# Designing a minibinder against a HicB-like antitoxin domain

An exposed strand offers backbone hydrogen bonds, but a partner must also suit the greasy and charged side chains around it. That was the problem posed by this HicB-like antitoxin domain-containing protein, whose site combined strands, a helical face and a charged loop. All structures and binding outcomes described here were computed rather than measured.

Target sequence: MAKRNTALITKGEKYYVAQCVEPGVVSQGETIDKAKSNLQEAVELYLEGMAGERLPAFSSEVIVYPLEVA

Starting binder, 92 residues: SPPRYYRVNIALPHPGRPVLLHVVVNESRFDTDEEALQEILQGVREVARVAGFSEEEIEDLKRAVAELFRRPGPNKEVYVPELGALIRIRLR

Initially, the binder's first strand paired with target G24 and V26, while its first helix lay against the target's G12–Y15 loop and neighboring strands. A script chose each round's changes, always in the binder, and applied them to the parent sequence, the best design so far.

## The binder's strands and first helix

In round 1, incorporating L20F/A64G was predicted to leave affinity essentially unchanged. L20, on the second strand, had no persistent target contact, and phenylalanine only grazed target L45. Position 64, in the second helix, stayed clear of the target. Neither change was kept.

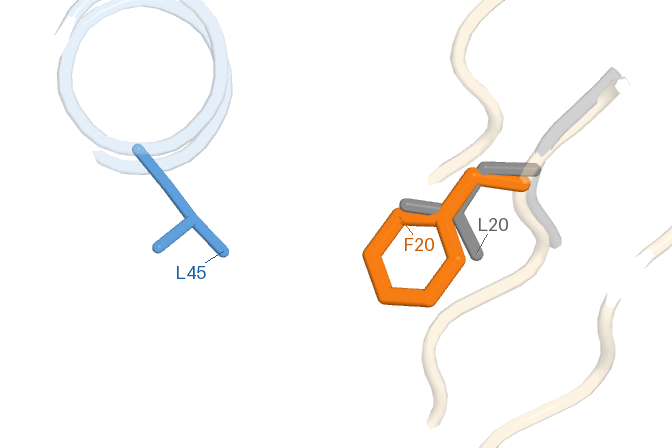
L20F near target L45, with the old side chain gray, the new one orange and target residues blue. Each close-up shows one of several predicted models, with close polar atoms joined by dashes; a bond that most other predictions lack is treated as absent in the text.

In round 2, predicted binding after R4H/Y6W/N9Y/Q42M was on par with the parent sequence. Loop residue 4 lost its hydrogen bond to target N38 and salt bridge to E41. On the first strand, W6 packed against target Y15 and Q28, and Y9 against S27 and A42, replacing hydrogen bonds. In the helix, M42 kept target Y15 but gave up E13 and K14. Added packing may have offset the polar losses, but the parent stayed.

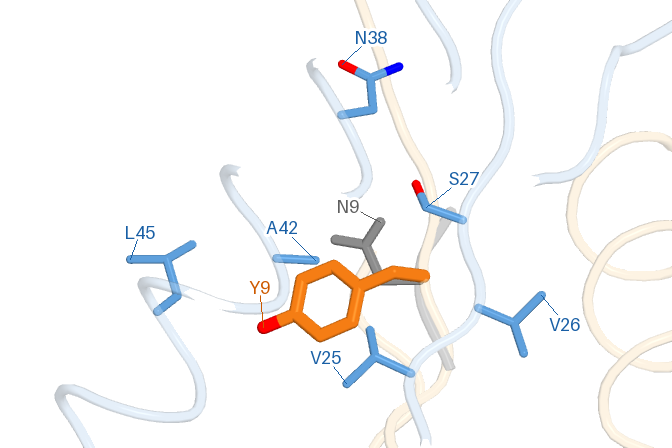
N9Y with target V26, S27, N38, A42 and L45.

Round 3's L12H/E46M appeared to disfavor binding strongly in the prediction, and no reliable complex emerged. Binder L12 had paired its backbone with target G24. Helix residue E46 had hydrogen-bonded to the backbone of target E13, K14 and Y15, which methionine's side chain could not be expected to reproduce. Either change could have been responsible.

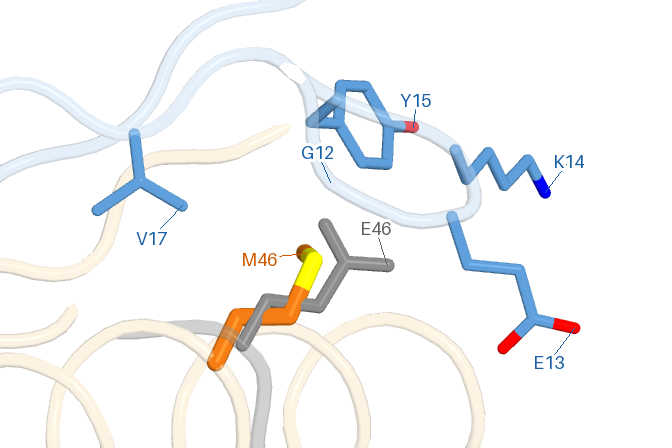
E46M beside the target's G12–Y15 loop and V17.

Round 4's R7W/E39W variant was predicted to bind less tightly than the parent sequence. First-strand R7 had formed a salt bridge with target E41, and helix residue E39 another with target K14. In a shifted pose, W7 lay against target Y46 and G49, and W39 against Y15 and Q28. Aromatic packing apparently failed to repay the lost charge pairs.

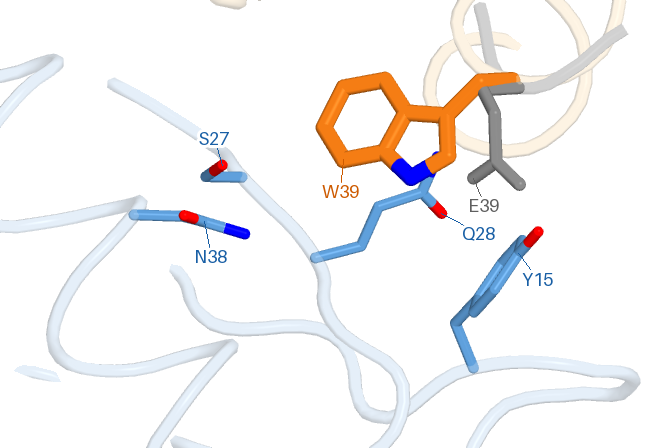
E39W near target Y15 and Q28, with the old binder overlaid on the new pose.

In round 5, P2R/I10F/R17W/E46L appeared to compromise computed binding, and the binder docked differently. Position 10 lost its backbone pairing with target V26, while W17 exchanged target M50 and an E53 salt bridge for P56. L46 touched target V17 instead of holding the loop. Position 2 remained out of contact. The rearrangement prevented assigning blame.

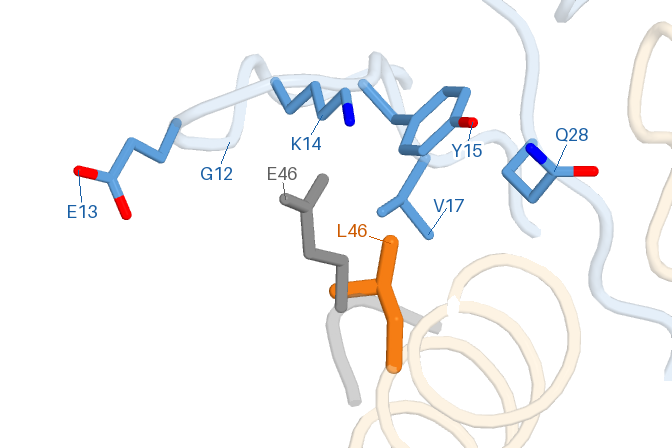
E46L with the target's G12–Y15 loop, V17 and Q28.

## Where the helix meets the target's strands and loop

Incorporating P3W/R17Q/V47I/V50L in round 6 was predicted to reduce affinity sharply, leaving no dependable pose. Binder V47 had rested on target V26, S27 and Q28, and V50 on V17, Q19 and V26. Larger side chains may have crowded this fit, although R17Q also removed the charge paired with target E53. P3 had made no lasting contact.

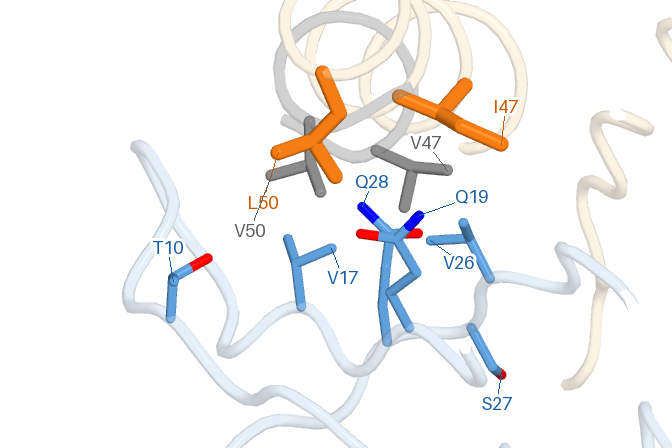
V47I and V50L near target V17, Q19, V26, S27 and Q28.

Predicted binding after round 7's R4Y/R7Y/A11T/E46Q was far worse than that of the parent sequence, with no trustworthy pose. Both arginines that had paired with target E41 were gone, while A11 had only brushed the target. Glutamine preserved E46's size but not its charge, probably making it a weaker acceptor for the target loop's backbone NH groups. These effects could not be separated.

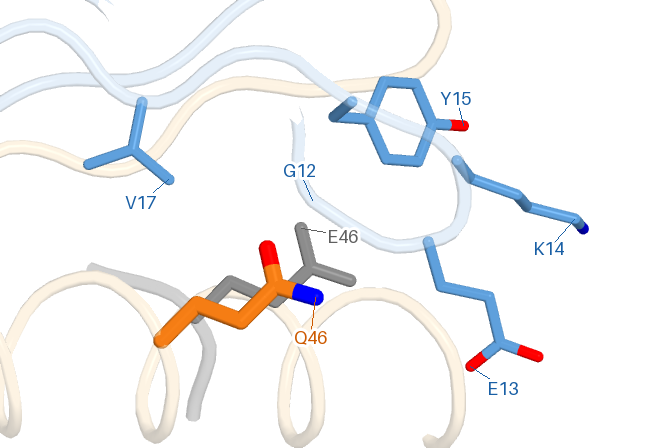
E46Q beside target G12, E13, K14 and Y15.

Round 8's Q42L/A51V pair appeared to disfavor modelled binding heavily. L42 still packed on target K14 and Y15 but lost the hydrogen bond to E13, and V51 pressed more closely on target V26. Binder E46 and V47 lost packing on target K14 and S27, respectively. Since round 2 had tolerated losing that hydrogen bond, a poorly seated helix seemed the likelier explanation.

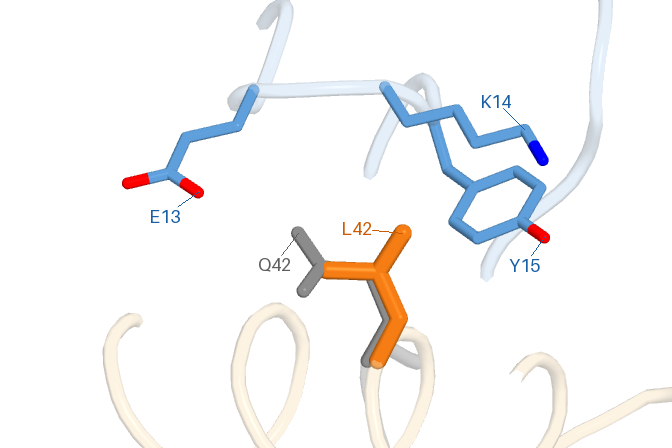
Q42L with target E13, K14 and Y15.

## The strand edge and surrounding charges

Round 9's N9D/D60E variant was predicted to bind more tightly and became the parent sequence. N9 had hydrogen-bonded to target S27 and packed on A42, whereas D9 merely skimmed L45. Second-helix position 60 made no contact before or after. The pose shifted: binder I10 released target V26, and second-strand L20 paired with G24 and V26 while packing on A42. The gain plausibly came from this exchange of strands.

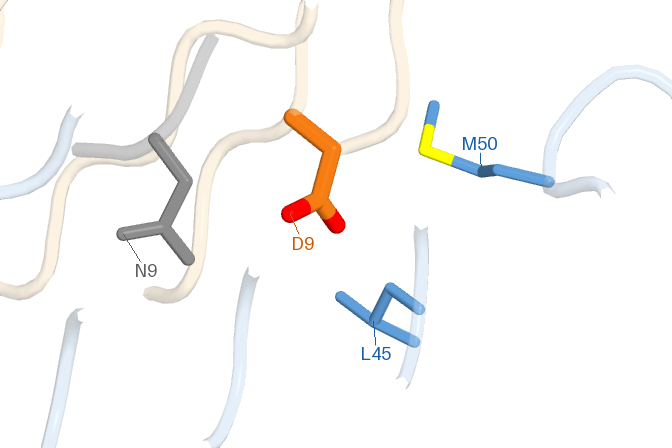
N9D near target L45 and M50, with the old binder overlaid on the new pose.

In round 10, D9N/R45E appeared neutral in the prediction and was not adopted. The restored asparagine only skimmed target L45, suggesting that the new arrangement did not require aspartate. Binder R45, Q42 and R49 all lost their polar links to target E13, which therefore seemed dispensable.

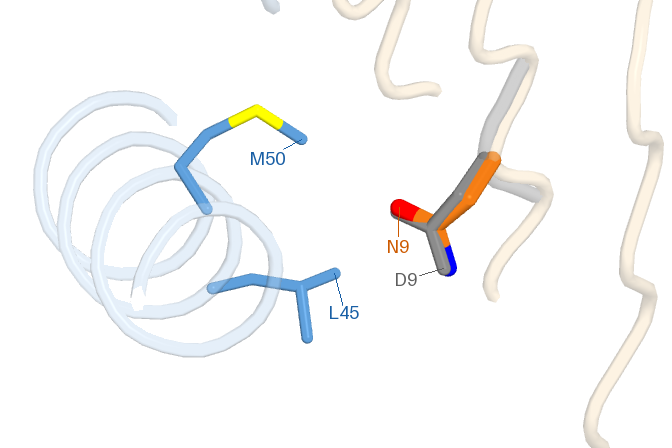
D9N near target L45 and M50.

Incorporating V25G/E46Y in round 11 was predicted to lower affinity greatly. The binder's new tyrosine hydrogen-bonded to target E13 and packed on Y15, but lost glutamate's bonds to the backbone of K14 and Y15. Glycine removed a glancing contact with target Y15 and may have loosened the second strand. Binder R7 and H22 also lost contacts with target E41.

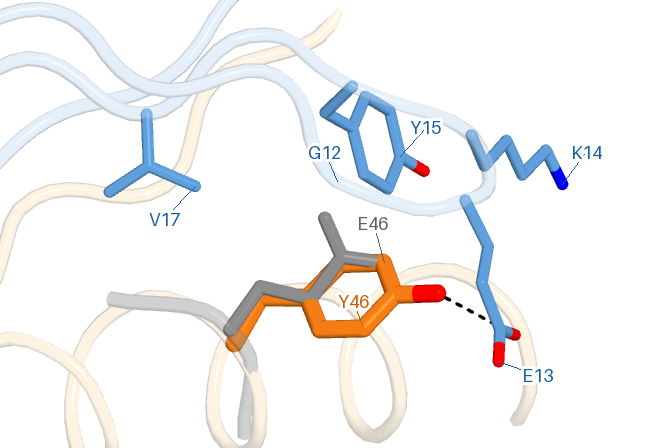
E46Y against the target's G12–Y15 loop.

Computed binding after round 12's R7K/R45Q matched the parent sequence, which was retained. Lysine preserved the salt bridge to target E41, while glutamine traded the bridge to target E13 for a faint touch. Binder H22 lost hydrogen bonds to target S27 and N38 without an evident net cost.

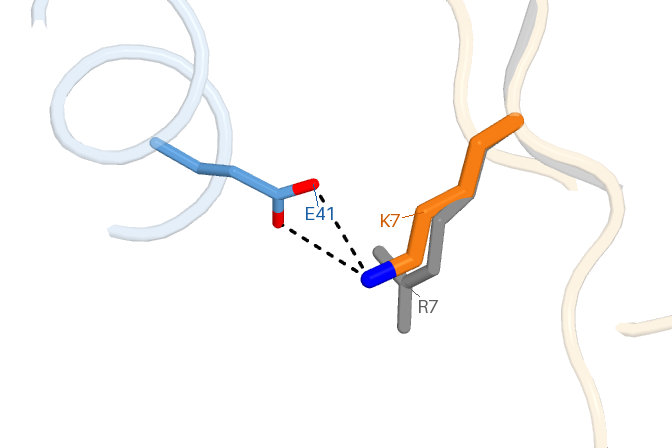
R7K beside target E41.

## The helix face and second strand

Round 13's V24I/E39I/R49K/V50L appeared to disfavor predicted binding severely. Binder I24 and K49 preserved their predecessors' contacts. I39, however, lost the salt bridge to target K14 and hydrogen bond to Y15, and L50 kept target V17 but lost Q19 and V26. Despite new backbone pairing between binder V19 and target G24, the weakened helix contacts probably dominated.

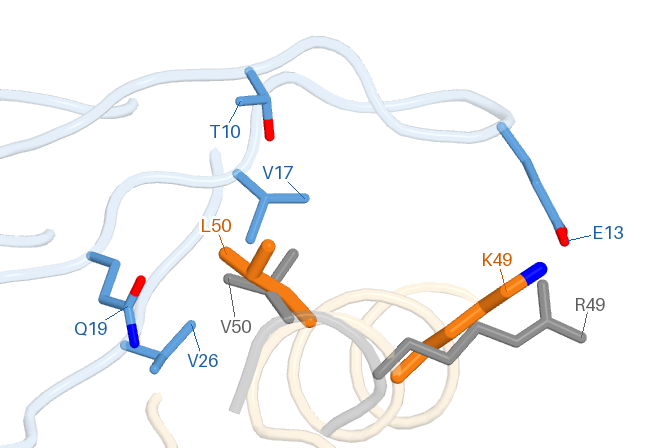
V50L and R49K with target T10, E13, V17, Q19 and V26.

Round 14's R45E/L86F variant was expected to bind about as tightly as the parent sequence and was set aside. Fourth-strand position 86 stayed away from the target. As in round 10, binder positions 42, 45 and 49 lost their polar links to target E13, reinforcing the inference that these contributed little.

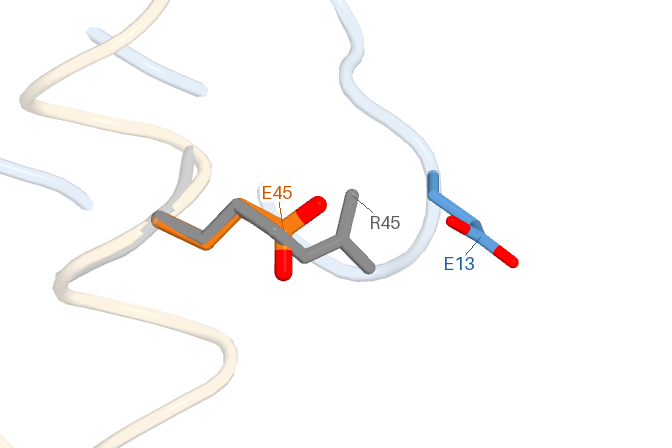
R45E near target E13.

In round 15, V24L/R29Y/E39I/L86S appeared to compromise modelled binding. L24 lost a backbone hydrogen bond to target Q28 and packing on N38. Loop residue 29 lost its salt bridge to target E30, I39 again forfeited K14, and position 86 remained uninvolved. The pose shifted and binder L20 lost its strand pairing, so several losses could have contributed.

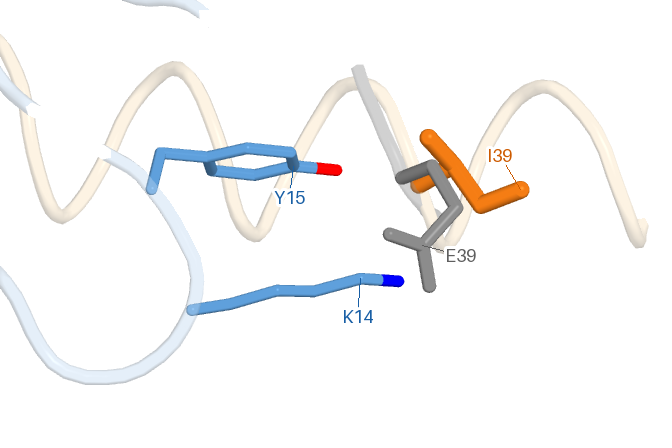
E39I near target K14 and Y15.

## Facing the target's helix

Incorporating R7P/D9E/A11L/L86M in round 16 was predicted to reduce affinity. Proline removed the salt bridge to target E41 and, lacking a backbone NH, may have distorted the first strand. E9 still only grazed target L45, while positions 11 and 86 made no lasting contact. Binder L20 lost packing on target L45, and H22 lost hydrogen bonds to N38 and E41.

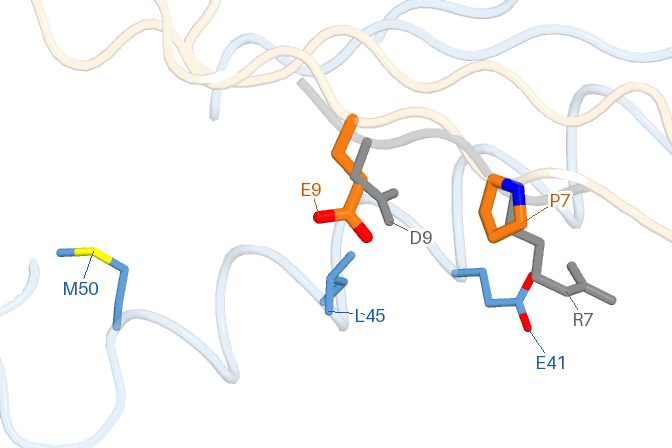
D9E and R7P near target E41, L45 and M50.

Predicted binding after round 17's R7K/P15R/H22Y/E39D was better than that of the parent sequence, and all four changes were kept. Second-strand Y22 retained the backbone pairing with target V26 and hydrogen bond to E41, giving up N38 and a side-chain bond to S27 while reaching L45. K7 kept the bridge to target E41, D39 kept the links to K14 and Y15, and loop residue R15 made no contact. The larger ring's reach offered a plausible explanation, though no variant isolated it.

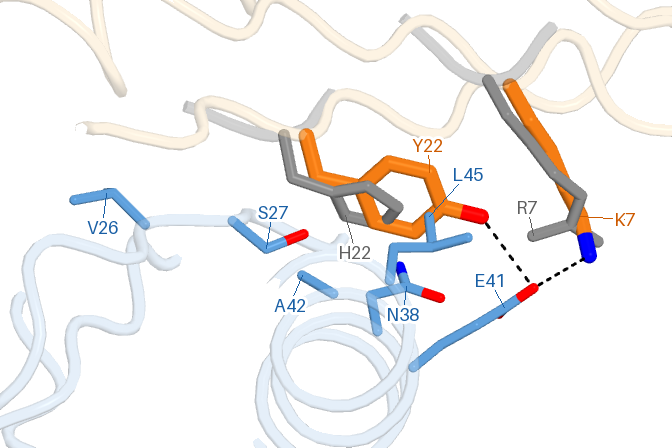
H22Y and R7K with target V26, S27, N38, E41, A42 and L45.

## What the target wants

The best design came from round 17 and carried R7K/N9D/P15R/H22Y/E39D/D60E. Its interface was modelled confidently, and its predicted binding was far better than the starting design's.

Final binder: SPPRYYKVDIALPHRGRPVLLYVVVNESRFDTDEEALQDILQGVREVARVAGFSEEEIEELKRAVAELFRRPGPNKEVYVPELGALIRIRLR

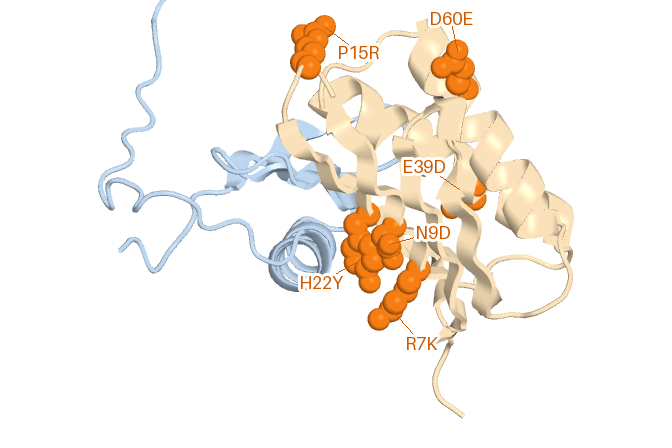
The final complex, with the target pale blue, the binder pale orange and side chains that differ from the start as orange spheres.

The predictions favored a binder strand paired with target G24, V26 and Q28 through positions 20, 22 and 24. Leucine at 20 and tyrosine at 22 covered the target's helical face around A42 and L45, with lysine or arginine at 7 meeting target E41.

On the binder's helix, they favored glutamate at 46 to hydrogen-bond to the target loop's backbone, an acidic residue at 39 for target K14 and Y15, and compact valines at 47 and 50 against the target's strands. Salt bridges to target E13 seemed optional.

Replacing E46, making position 39 hydrophobic, enlarging V50 or A51, and placing proline or aromatics at 7 all accompanied poorer predicted binding. Each came with other changes, so the case for avoiding them remained an inference, strongest for the repeated losses at 46 and 39.